# Editing a nanobody against biotin carboxyl carrier protein

The target is the biotin carboxyl carrier protein of acetyl-CoA carboxylase from Alphaproteobacteria, or possibly one domain of it. The site on its surface combines loops and strands, and the binder is a nanobody.

Target sequence: MAIIQIVPPVPGILYLSPTPGAALFKQPGDAVAAGETVALVEVMKSFLPVEAEAAGTFVRYLVDNEANVEPDQAVCEIEG

Starting nanobody: EVQLVESGGGLVQAGGSLRLSCVASGIDSLSELSAWYRQPPGNERDWVATIVNGEPFYADSVKGRFTVSRDNAKNTLYLQMNSLEPEDTATYYCWDRVHEIWGQGTLVTVSS

Predicted complex (target, then binder):
Amino acid sequence: MAIIQIVPPVPGILYLSPTPGAALFKQPGDAVAAGETVALVEVMKSFLPVEAEAAGTFVRYLVDNEANVEPDQAVCEIEG
Amino acid sequence: EVQLVESGGGLVQAGGSLRLSCVASGIDSLSELSAWYRQPPGNERDWVATIVNGEPFYADSVKGRFTVSRDNAKNTLYLQMNSLEPEDTATYYCWDRVHEIWGQGTLVTVSS
Repeated sequence: MAIIQIVPPVPGILYLSPTPGAALFKQPGDAVAAGETVALVEVMKSFLPVEAEAAGTFVRYLVDNEANVEPDQAVCEIEG
Repeated sequence: EVQLVESGGGLVQAGGSLRLSCVASGIDSLSELSAWYRQPPGNERDWVATIVNGEPFYADSVKGRFTVSRDNAKNTLYLQMNSLEPEDTATYYCWDRVHEIWGQGTLVTVSS
């Protein structure tokens, strides 16, 4: 059992849900499949998925909705 | 002038189906992030479904019954609603993330 940190593919503004008022992509305890979208990052009006690199159990988000993030900044943790 | 116009609402019996459309005008296209919301009578506006780069996301209450889709050539967002229940009665609104605009709404009434 290892903690896996997920980072965004590009710098930008991070969204934890698909639109305002929507449920978060993941909640603590949710199953996560490899390749599953766990957040969105906005760059220049384009929205890119932040995908889990491995399957596991979602632990927590590490940043707030609408935070500015960098590619070396973990945004959530998954327990593999 | 940028406008979103919903259509396809109406009266339907429980278990029935409706397909809502949202046509965008005055813009080059709907953004890559468009959504459906609904406002039940006397209640707050609730999220229903979002499409992001062709990937759909749904509220738990509508999963398996509703399908959101987008036709970029027609600049139209769709909501296919199956197995409708009286709780689905609401005015349905489309929303576009990039332009931050709402449509005027289309009323869906589901009778028991």

Numbering runs sequentially along each chain, not by an antibody scheme. The target's loops supply Pro18, Thr19, Pro20, Gly21, Ala22, Ala23, Phe25, Thr37 and Lys45, and its strands add Tyr15, Leu40 and Phe47. The nanobody meets this largely nonpolar surface with its three binding loops, CDR1 to CDR3, and part of its framework.

All structures and binding effects described here are computed predictions, and none has been measured. Each mutant is made from the running best, initially the starting nanobody, and compared with it.

## Histidine in place of Glu55, glutamate in place of Arg97

What happens when two charged binder residues change together? The mutant underperforms in silico. In the starting design, Glu55 of CDR2 hydrogen-bonds to target Thr37, while Arg97 of CDR3 hydrogen-bonds to target Tyr15 and rests against both Tyr15 and Phe47. The mutant cannot be placed reliably on the target. Aromatic faces generally suit a positive group better than a negative one, which may count against glutamate, but either edit could be responsible.

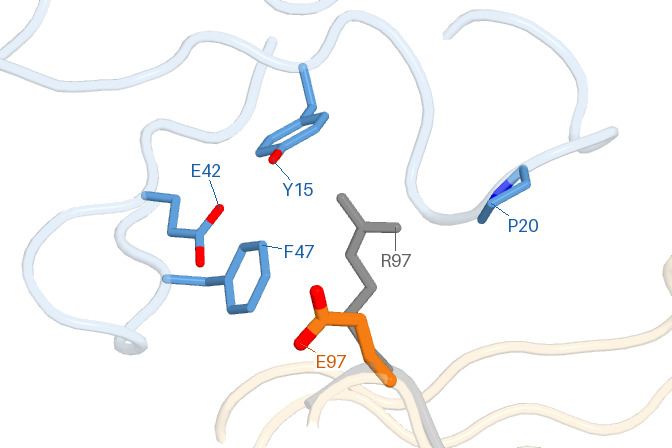
Glutamate (orange) in place of Arg97 (gray), with target Tyr15, Pro20, Glu42 and Phe47 in blue. Only one of the repeated predictions is pictured each time, with dashes for its possible hydrogen bonds; a bond that most other predictions lack is treated as absent in the text.

## Leucine in place of Phe57

How does a branched side chain compare with a ring in CDR2? Leucine underperforms in silico. Phe57 lies against target Pro18 and Phe25, and without it no dependable binding arrangement emerges. Since leucine is also hydrophobic, the likely loss is the broad, flat face that a ring offers those two residues.

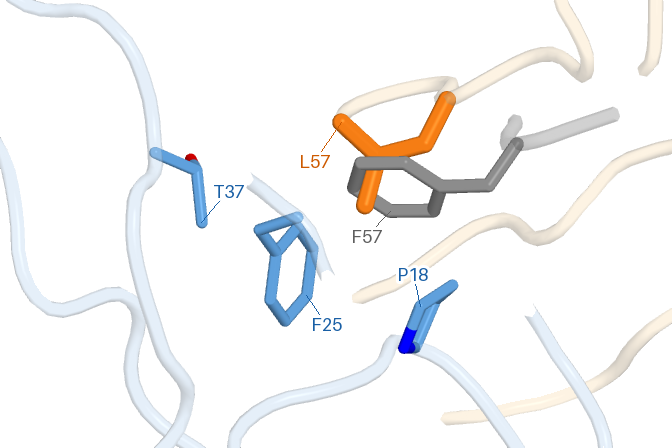
Leucine in place of Phe57, near target Pro18, Phe25 and Thr37.

## Isoleucine in place of Leu33

Does moving a side-chain branch in CDR1 matter? This mutant outperforms the start in silico and becomes the running best. Leu33 touches target Thr19 and Phe47, whereas isoleucine keeps only Phe47. Elsewhere, binder Ala35, Trp47 and Val52 gain packing against target Thr19, Gly21 and Pro18, respectively. Val52 leaves target Leu40, and binder Asn53 and Glu55 lose their hydrogen bonds to the target. The new shape may let the nanobody settle more snugly around the Thr19 loop.

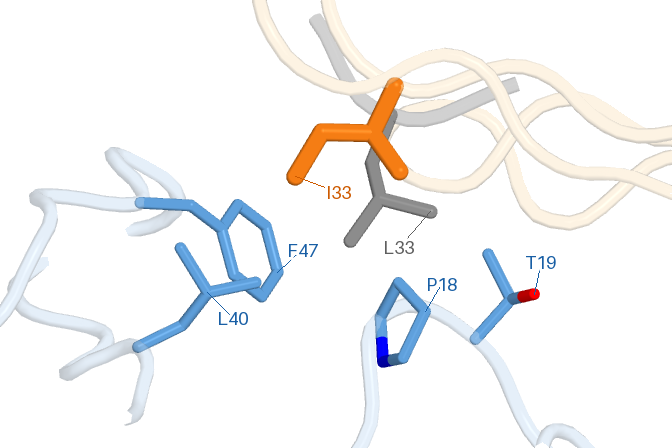
Isoleucine in place of Leu33, with target Pro18, Thr19, Leu40 and Phe47.

## Isoleucine in place of Arg97

What does a purely hydrophobic residue do at this CDR3 position? It underperforms in silico by a wide margin. Arg97 leans on target Phe47 in the running best, and the mutant has no trustworthy placement. Isoleucine is shorter and uncharged, so arginine's reach or its flat, positive tip probably matters.

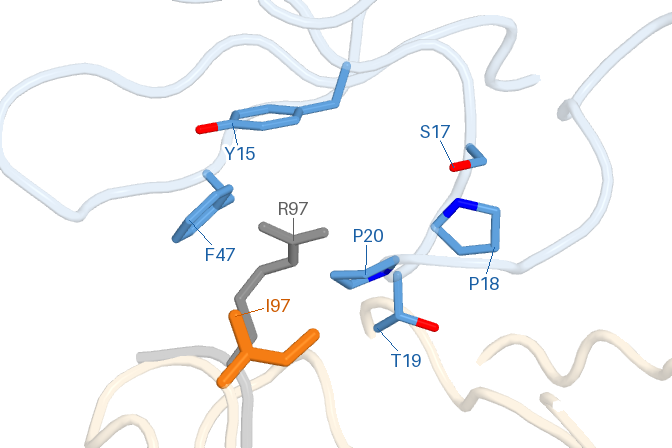
Isoleucine in place of Arg97, overlaid on the earlier design's pose, with target Tyr15, Thr19, Pro20 and Phe47.

## Glycine in place of Asn53, tyrosine in place of Phe57

What follows when CDR2 loses one side chain and gains a hydroxyl on another? The pair outperforms the running best in silico, and both edits carry forward. Tyrosine preserves the ring's packing against target Pro18 and Phe25, and position 53 has no lasting target contact before or after. A salt bridge from binder Glu100 to target Lys45 disappears. These contacts do not explain the gain; glycine may ease the loop's turn, but neither edit is tested alone.

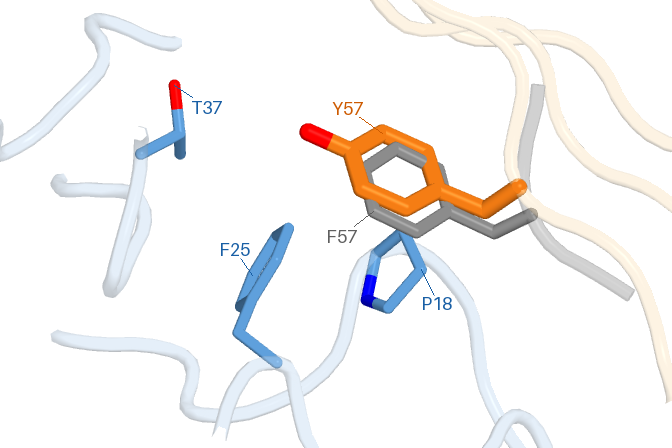
Tyrosine in place of Phe57, beside target Pro18, Phe25 and Thr37.

## Isoleucine in place of Val52, histidine in place of Tyr57

How does CDR2 fare with more bulk at one position and a smaller ring at another? In silico, the mutant underperforms. Val52 only grazes target Pro18 and Leu40, while isoleucine packs against both and against Phe25. Histidine retains tyrosine's partners, and binder Trp47 gains a hydrogen bond to target Thr19. Extra contacts therefore do not guarantee a better prediction. Histidine's more polar ring may suit the patch less well, or isoleucine may crowd it.

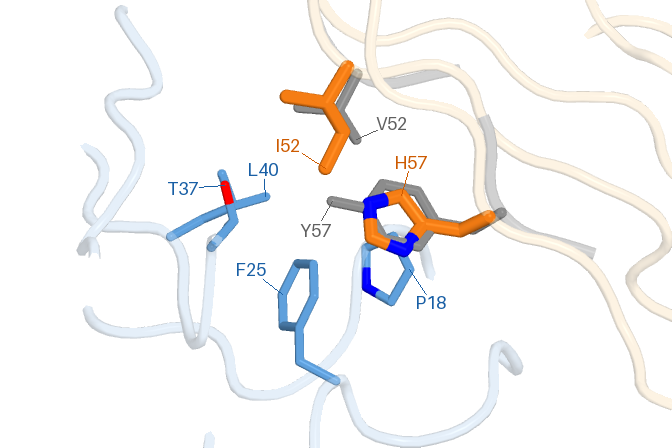
Histidine in place of Tyr57 and isoleucine in place of Val52, with target Pro18, Phe25, Thr37 and Leu40.

## Leucine in place of Ser34, asparagine in place of His99

What comes of editing CDR1 and CDR3 together? The result outperforms the running best in silico and takes its place. Neither position holds a steady contact with the target, before or after, but binder Arg97 now also packs against target Thr19. An indirect effect on loop shape is plausible, though it cannot be assigned to either edit.

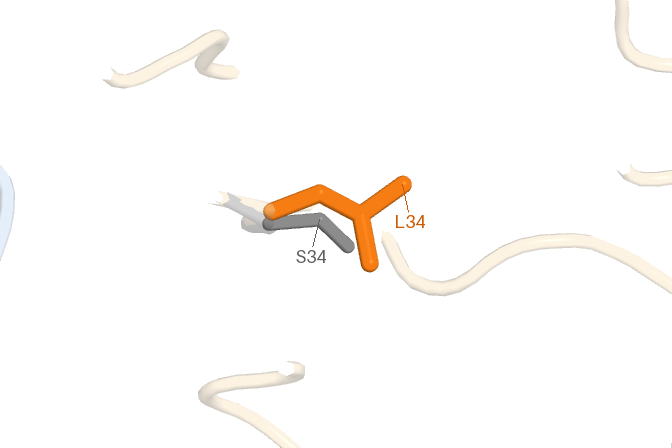
Leucine in place of Ser34, with no target residue close enough to be drawn.

## Arginine in place of Tyr57, histidine in place of Arg97

What if CDR2 gains an arginine while CDR3 gives one up? This combination underperforms heavily in silico. Arg57 still meets target Pro18 and Phe25. His97 keeps target Thr19 and Phe47 but trades Tyr15 for Pro20. Losing Tyr15 and setting a charge on a nonpolar patch are both possible costs.

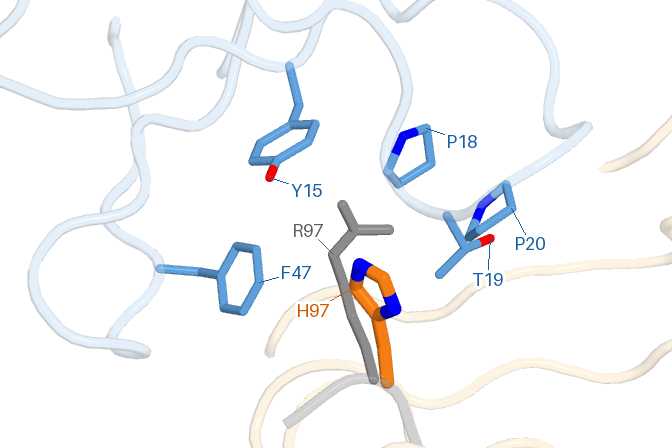
Histidine in place of Arg97, among target Tyr15, Pro18, Thr19, Pro20 and Phe47.

## Phenylalanine in place of Tyr57, leucine in place of Arg97

How do two less polar side chains fare? They greatly underperform in silico. Tyr57 covers target Pro18 and Phe25, and Arg97 spans target Tyr15, Thr19 and Phe47, but the mutant's position is too uncertain to reveal new contacts. Phenylalanine fits position 57 in earlier designs, so suspicion falls mainly on leucine.

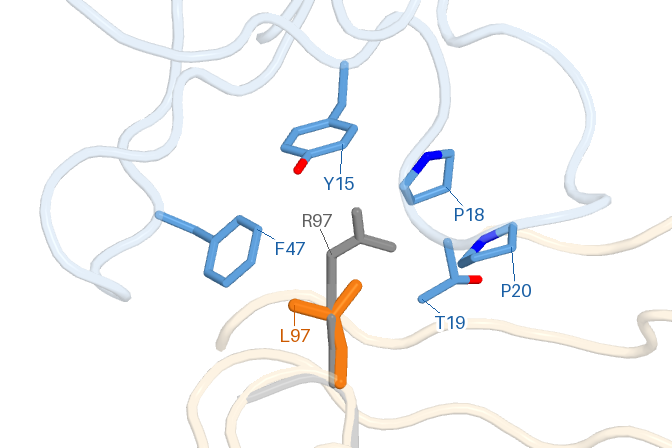
Leucine in place of Arg97, laid onto the earlier design's pose, with target Tyr15, Thr19 and Phe47.

## Arginine in place of Leu30, aspartate in place of Glu55

What is the effect of a new charge in CDR1 and a shorter acid in CDR2? The mutant roughly ties in silico, and the running best stays. Neither the old nor the new side chains engage the target steadily, which probably explains the tolerance.

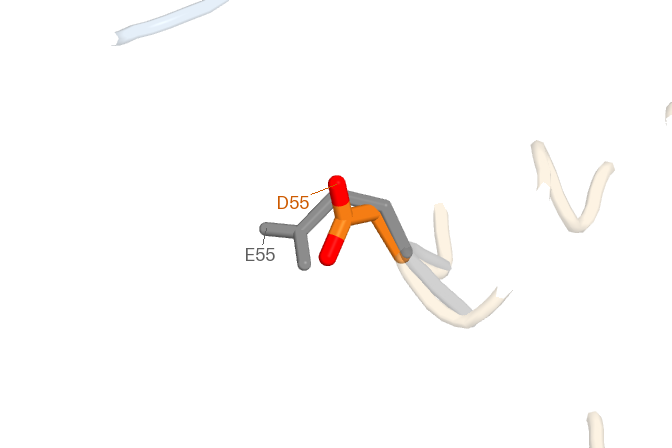
Aspartate in place of Glu55, with no target residue near enough to show.

## Phenylalanine in place of Arg97, glutamine in place of Val98

How does CDR3 respond to a ring next to an amide? It yields a mutant that underperforms badly in silico. Arg97 and Val98 both press on target Phe47, with arginine also reaching Tyr15 and Thr19; their replacements give no credible complex. A ring may be a poor substitute for arginine's flexible, charged chain, and glutamine may disturb a nonpolar contact.

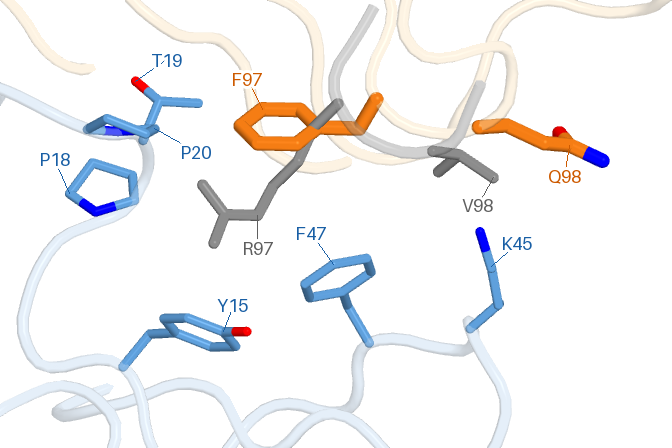
Phenylalanine in place of Arg97 and glutamine in place of Val98, overlaid on the earlier pose, with target Tyr15, Thr19, Lys45 and Phe47.

## Aspartate in place of Tyr57, leucine in place of Arg97

What happens when leucine at 97 is paired with an acid at 57? In silico, this mutant underperforms by a large margin, and its placement is unresolved. It gives up both the ring against target Pro18 and Phe25 and the arginine against target Tyr15, Thr19 and Phe47. Burying aspartate on a nonpolar surface is probably costly, although leucine at 97 also fares poorly with a ring at 57.

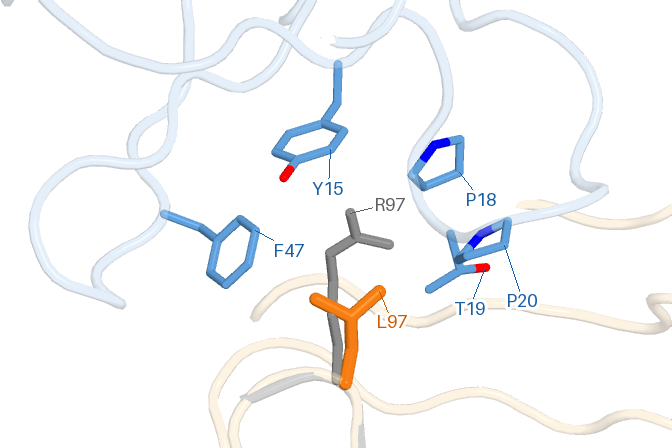
Leucine in place of Arg97, superimposed on the earlier pose, near target Tyr15, Pro18, Thr19, Pro20 and Phe47.

## Aspartate in place of Glu55

What does shortening this CDR2 acid do on its own? It performs about level with the running best in silico and is not kept. Glu55 no longer has its original hydrogen bond to target Thr37, and aspartate makes no stable contact either, so there seems little to lose.

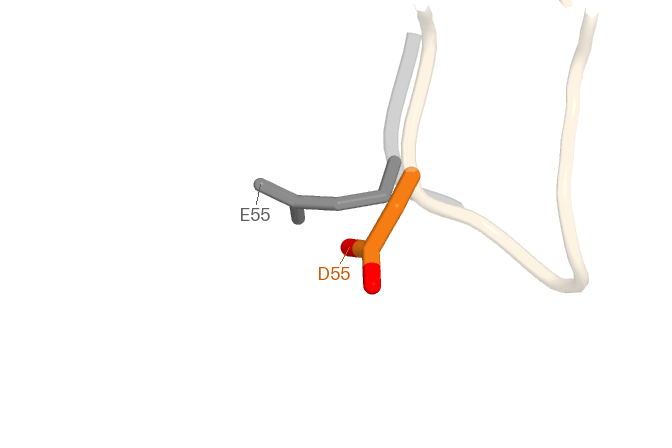
Aspartate in place of Glu55, with no target residue within drawing range.

## Tryptophan in place of Ile33, tyrosine in place of Val52

What do large aromatics bring to CDR1 and CDR2? Together they underperform severely in silico. Ile33 sits against target Phe47, and Val52 brushes target Pro18 and Leu40. With the rings installed, no convincing binding geometry appears, perhaps because one or both are too bulky for the space.

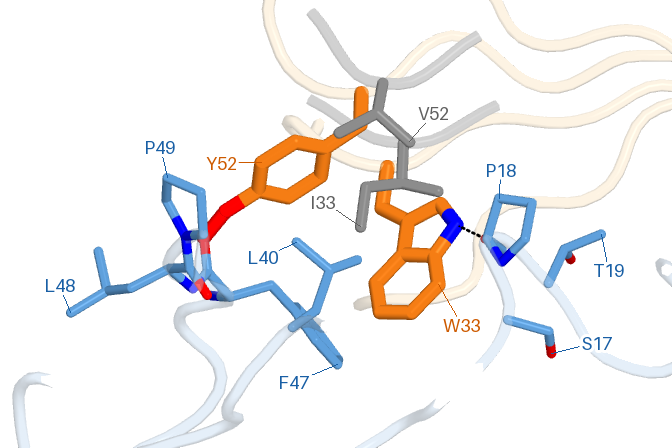
Tryptophan in place of Ile33 and tyrosine in place of Val52, with target Pro18, Thr19, Leu40 and Phe47.

## Arginine in place of Ile33, threonine in place of Tyr57

How does a long, charged residue in CDR1 combine with a small, polar one in CDR2? The mutant strongly underperforms in silico and cannot be positioned with confidence. Ile33 offers target Phe47 a compact nonpolar surface that arginine may not reproduce, and threonine is probably too small to cover target Pro18 and Phe25 as tyrosine does.

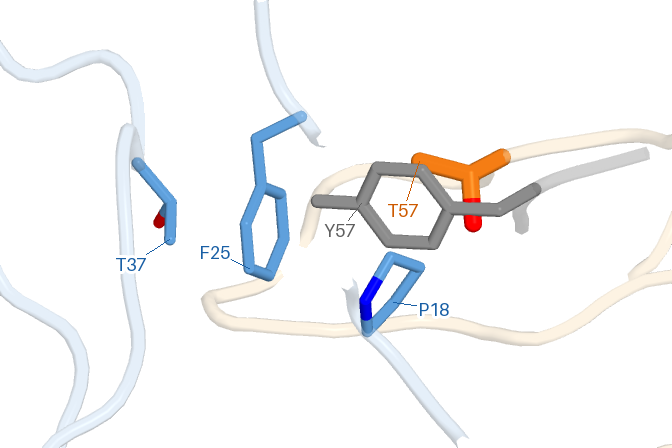
Threonine in place of Tyr57, near target Pro18, Phe25 and Thr37.

## Methionine in place of Thr50, leucine in place of Tyr57

What if two hydroxyl-bearing CDR2 residues become nonpolar? The design underperforms in silico, and the gap is large. Thr50 nestles against target Pro18 and Thr19 and hydrogen-bonds to the latter. The mutant's contacts are uncertain, but methionine is longer and lacks that hydroxyl. Leucine at 57 is already unfavorable alone in the starting design, so methionine's share is unknown.

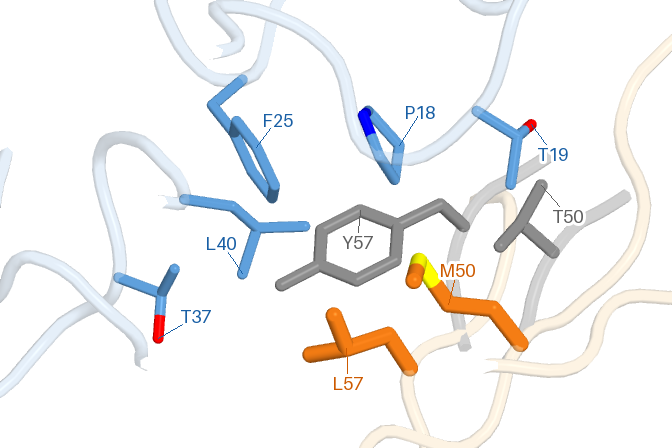
Methionine in place of Thr50 and leucine in place of Tyr57, with target Pro18, Thr19, Phe25, Thr37 and Leu40.

## Alanine in place of Arg97, methionine in place of Val98

What results from shortening one CDR3 side chain and lengthening its neighbor? This pair underperforms sharply in silico. Methionine maintains valine's contact with target Phe47, but alanine only skims target Thr19 and loses Tyr15 and Phe47. That lost coverage is the likelier cause, although methionine may contribute.

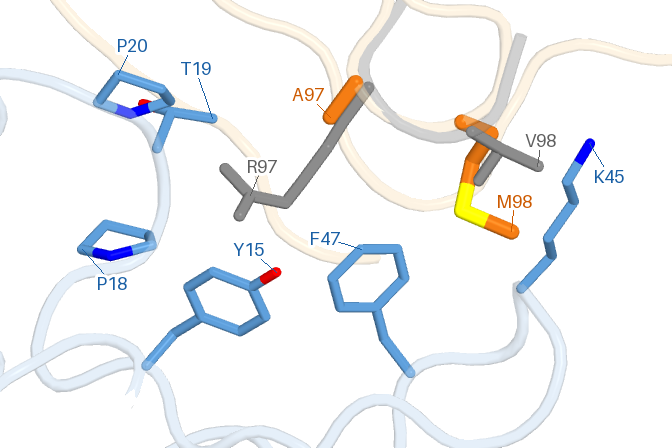
Alanine in place of Arg97 and methionine in place of Val98, with target Tyr15, Thr19, Lys45 and Phe47.

## Asparagine in place of Tyr57, serine in place of Val98

How do smaller polar residues fare in CDR2 and CDR3? By a wide margin, they underperform in silico. Asparagine holds target Pro18 but loses Phe25, and serine exchanges valine's packing against target Phe47 for glancing contact with Phe47 and Lys45. Binder Ile33 gains target Leu40, while binder Glu55 regains its hydrogen bond to target Thr37 but approaches the like-charged target Glu36. Lost nonpolar packing, perhaps with some repulsion, appears to outweigh the gains.

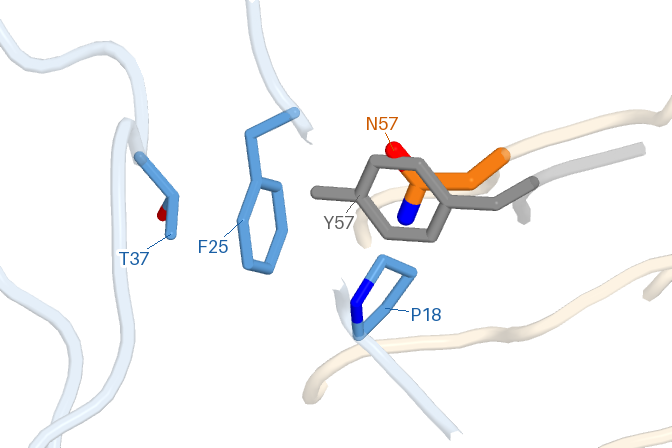
Asparagine in place of Tyr57, beside target Pro18, Phe25 and Thr37.

## The resulting nanobody

The overall best design carries isoleucine in place of Leu33, leucine in place of Ser34, glycine in place of Asn53, tyrosine in place of Phe57 and asparagine in place of His99. It far outperforms the start in silico, and its interface is predicted with moderate confidence.

Final sequence: EVQLVESGGGLVQAGGSLRLSCVASGIDSLSEILAWYRQPPGNERDWVATIVGGEPYYADSVKGRFTVSRDNAKNTLYLQMNSLEPEDTATYYCWDRVNEIWGQGTLVTVSS

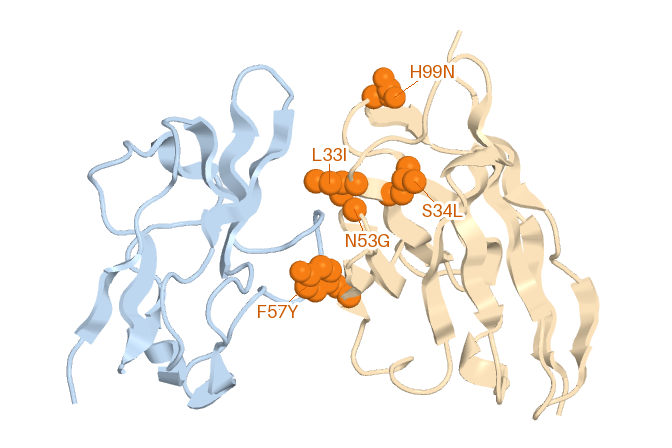
The whole final complex, with the target in pale blue, the binder in pale orange and side chains that differ from the start as orange spheres.

## What this target wants from a binder

The predictions favor a binder that surrounds target Thr19 and covers the nonpolar patches nearby. Binder Tyr37, Trp47 and Thr50 hydrogen-bond to Thr19, while binder Ala35 and Trp95 pack against it. Of these, only Thr50 is edited, and never alone, so their importance is inferred mainly from the modelled structure.

Against target Pro18 and Phe25, the predictions favor tyrosine or phenylalanine at binder position 57. Against target Tyr15, Thr19 and Phe47, they favor arginine at 97: every mutant without it underperforms in silico. Target Phe47 also appears to suit compact, branched hydrophobic partners, with direct evidence for isoleucine at binder position 33 and only paired edits supporting valine at 98.

The predictions argue against replacing Arg97 or removing the six-membered ring at 57. Less certainly, they disfavor extra bulk at binder positions 33, 50 and 52 and polar residues at 98. Positions 30 and 55 tolerate the edits tried, while the gains that accompany edits at 34, 53 and 99 suggest that residues without steady target contacts also deserve attention.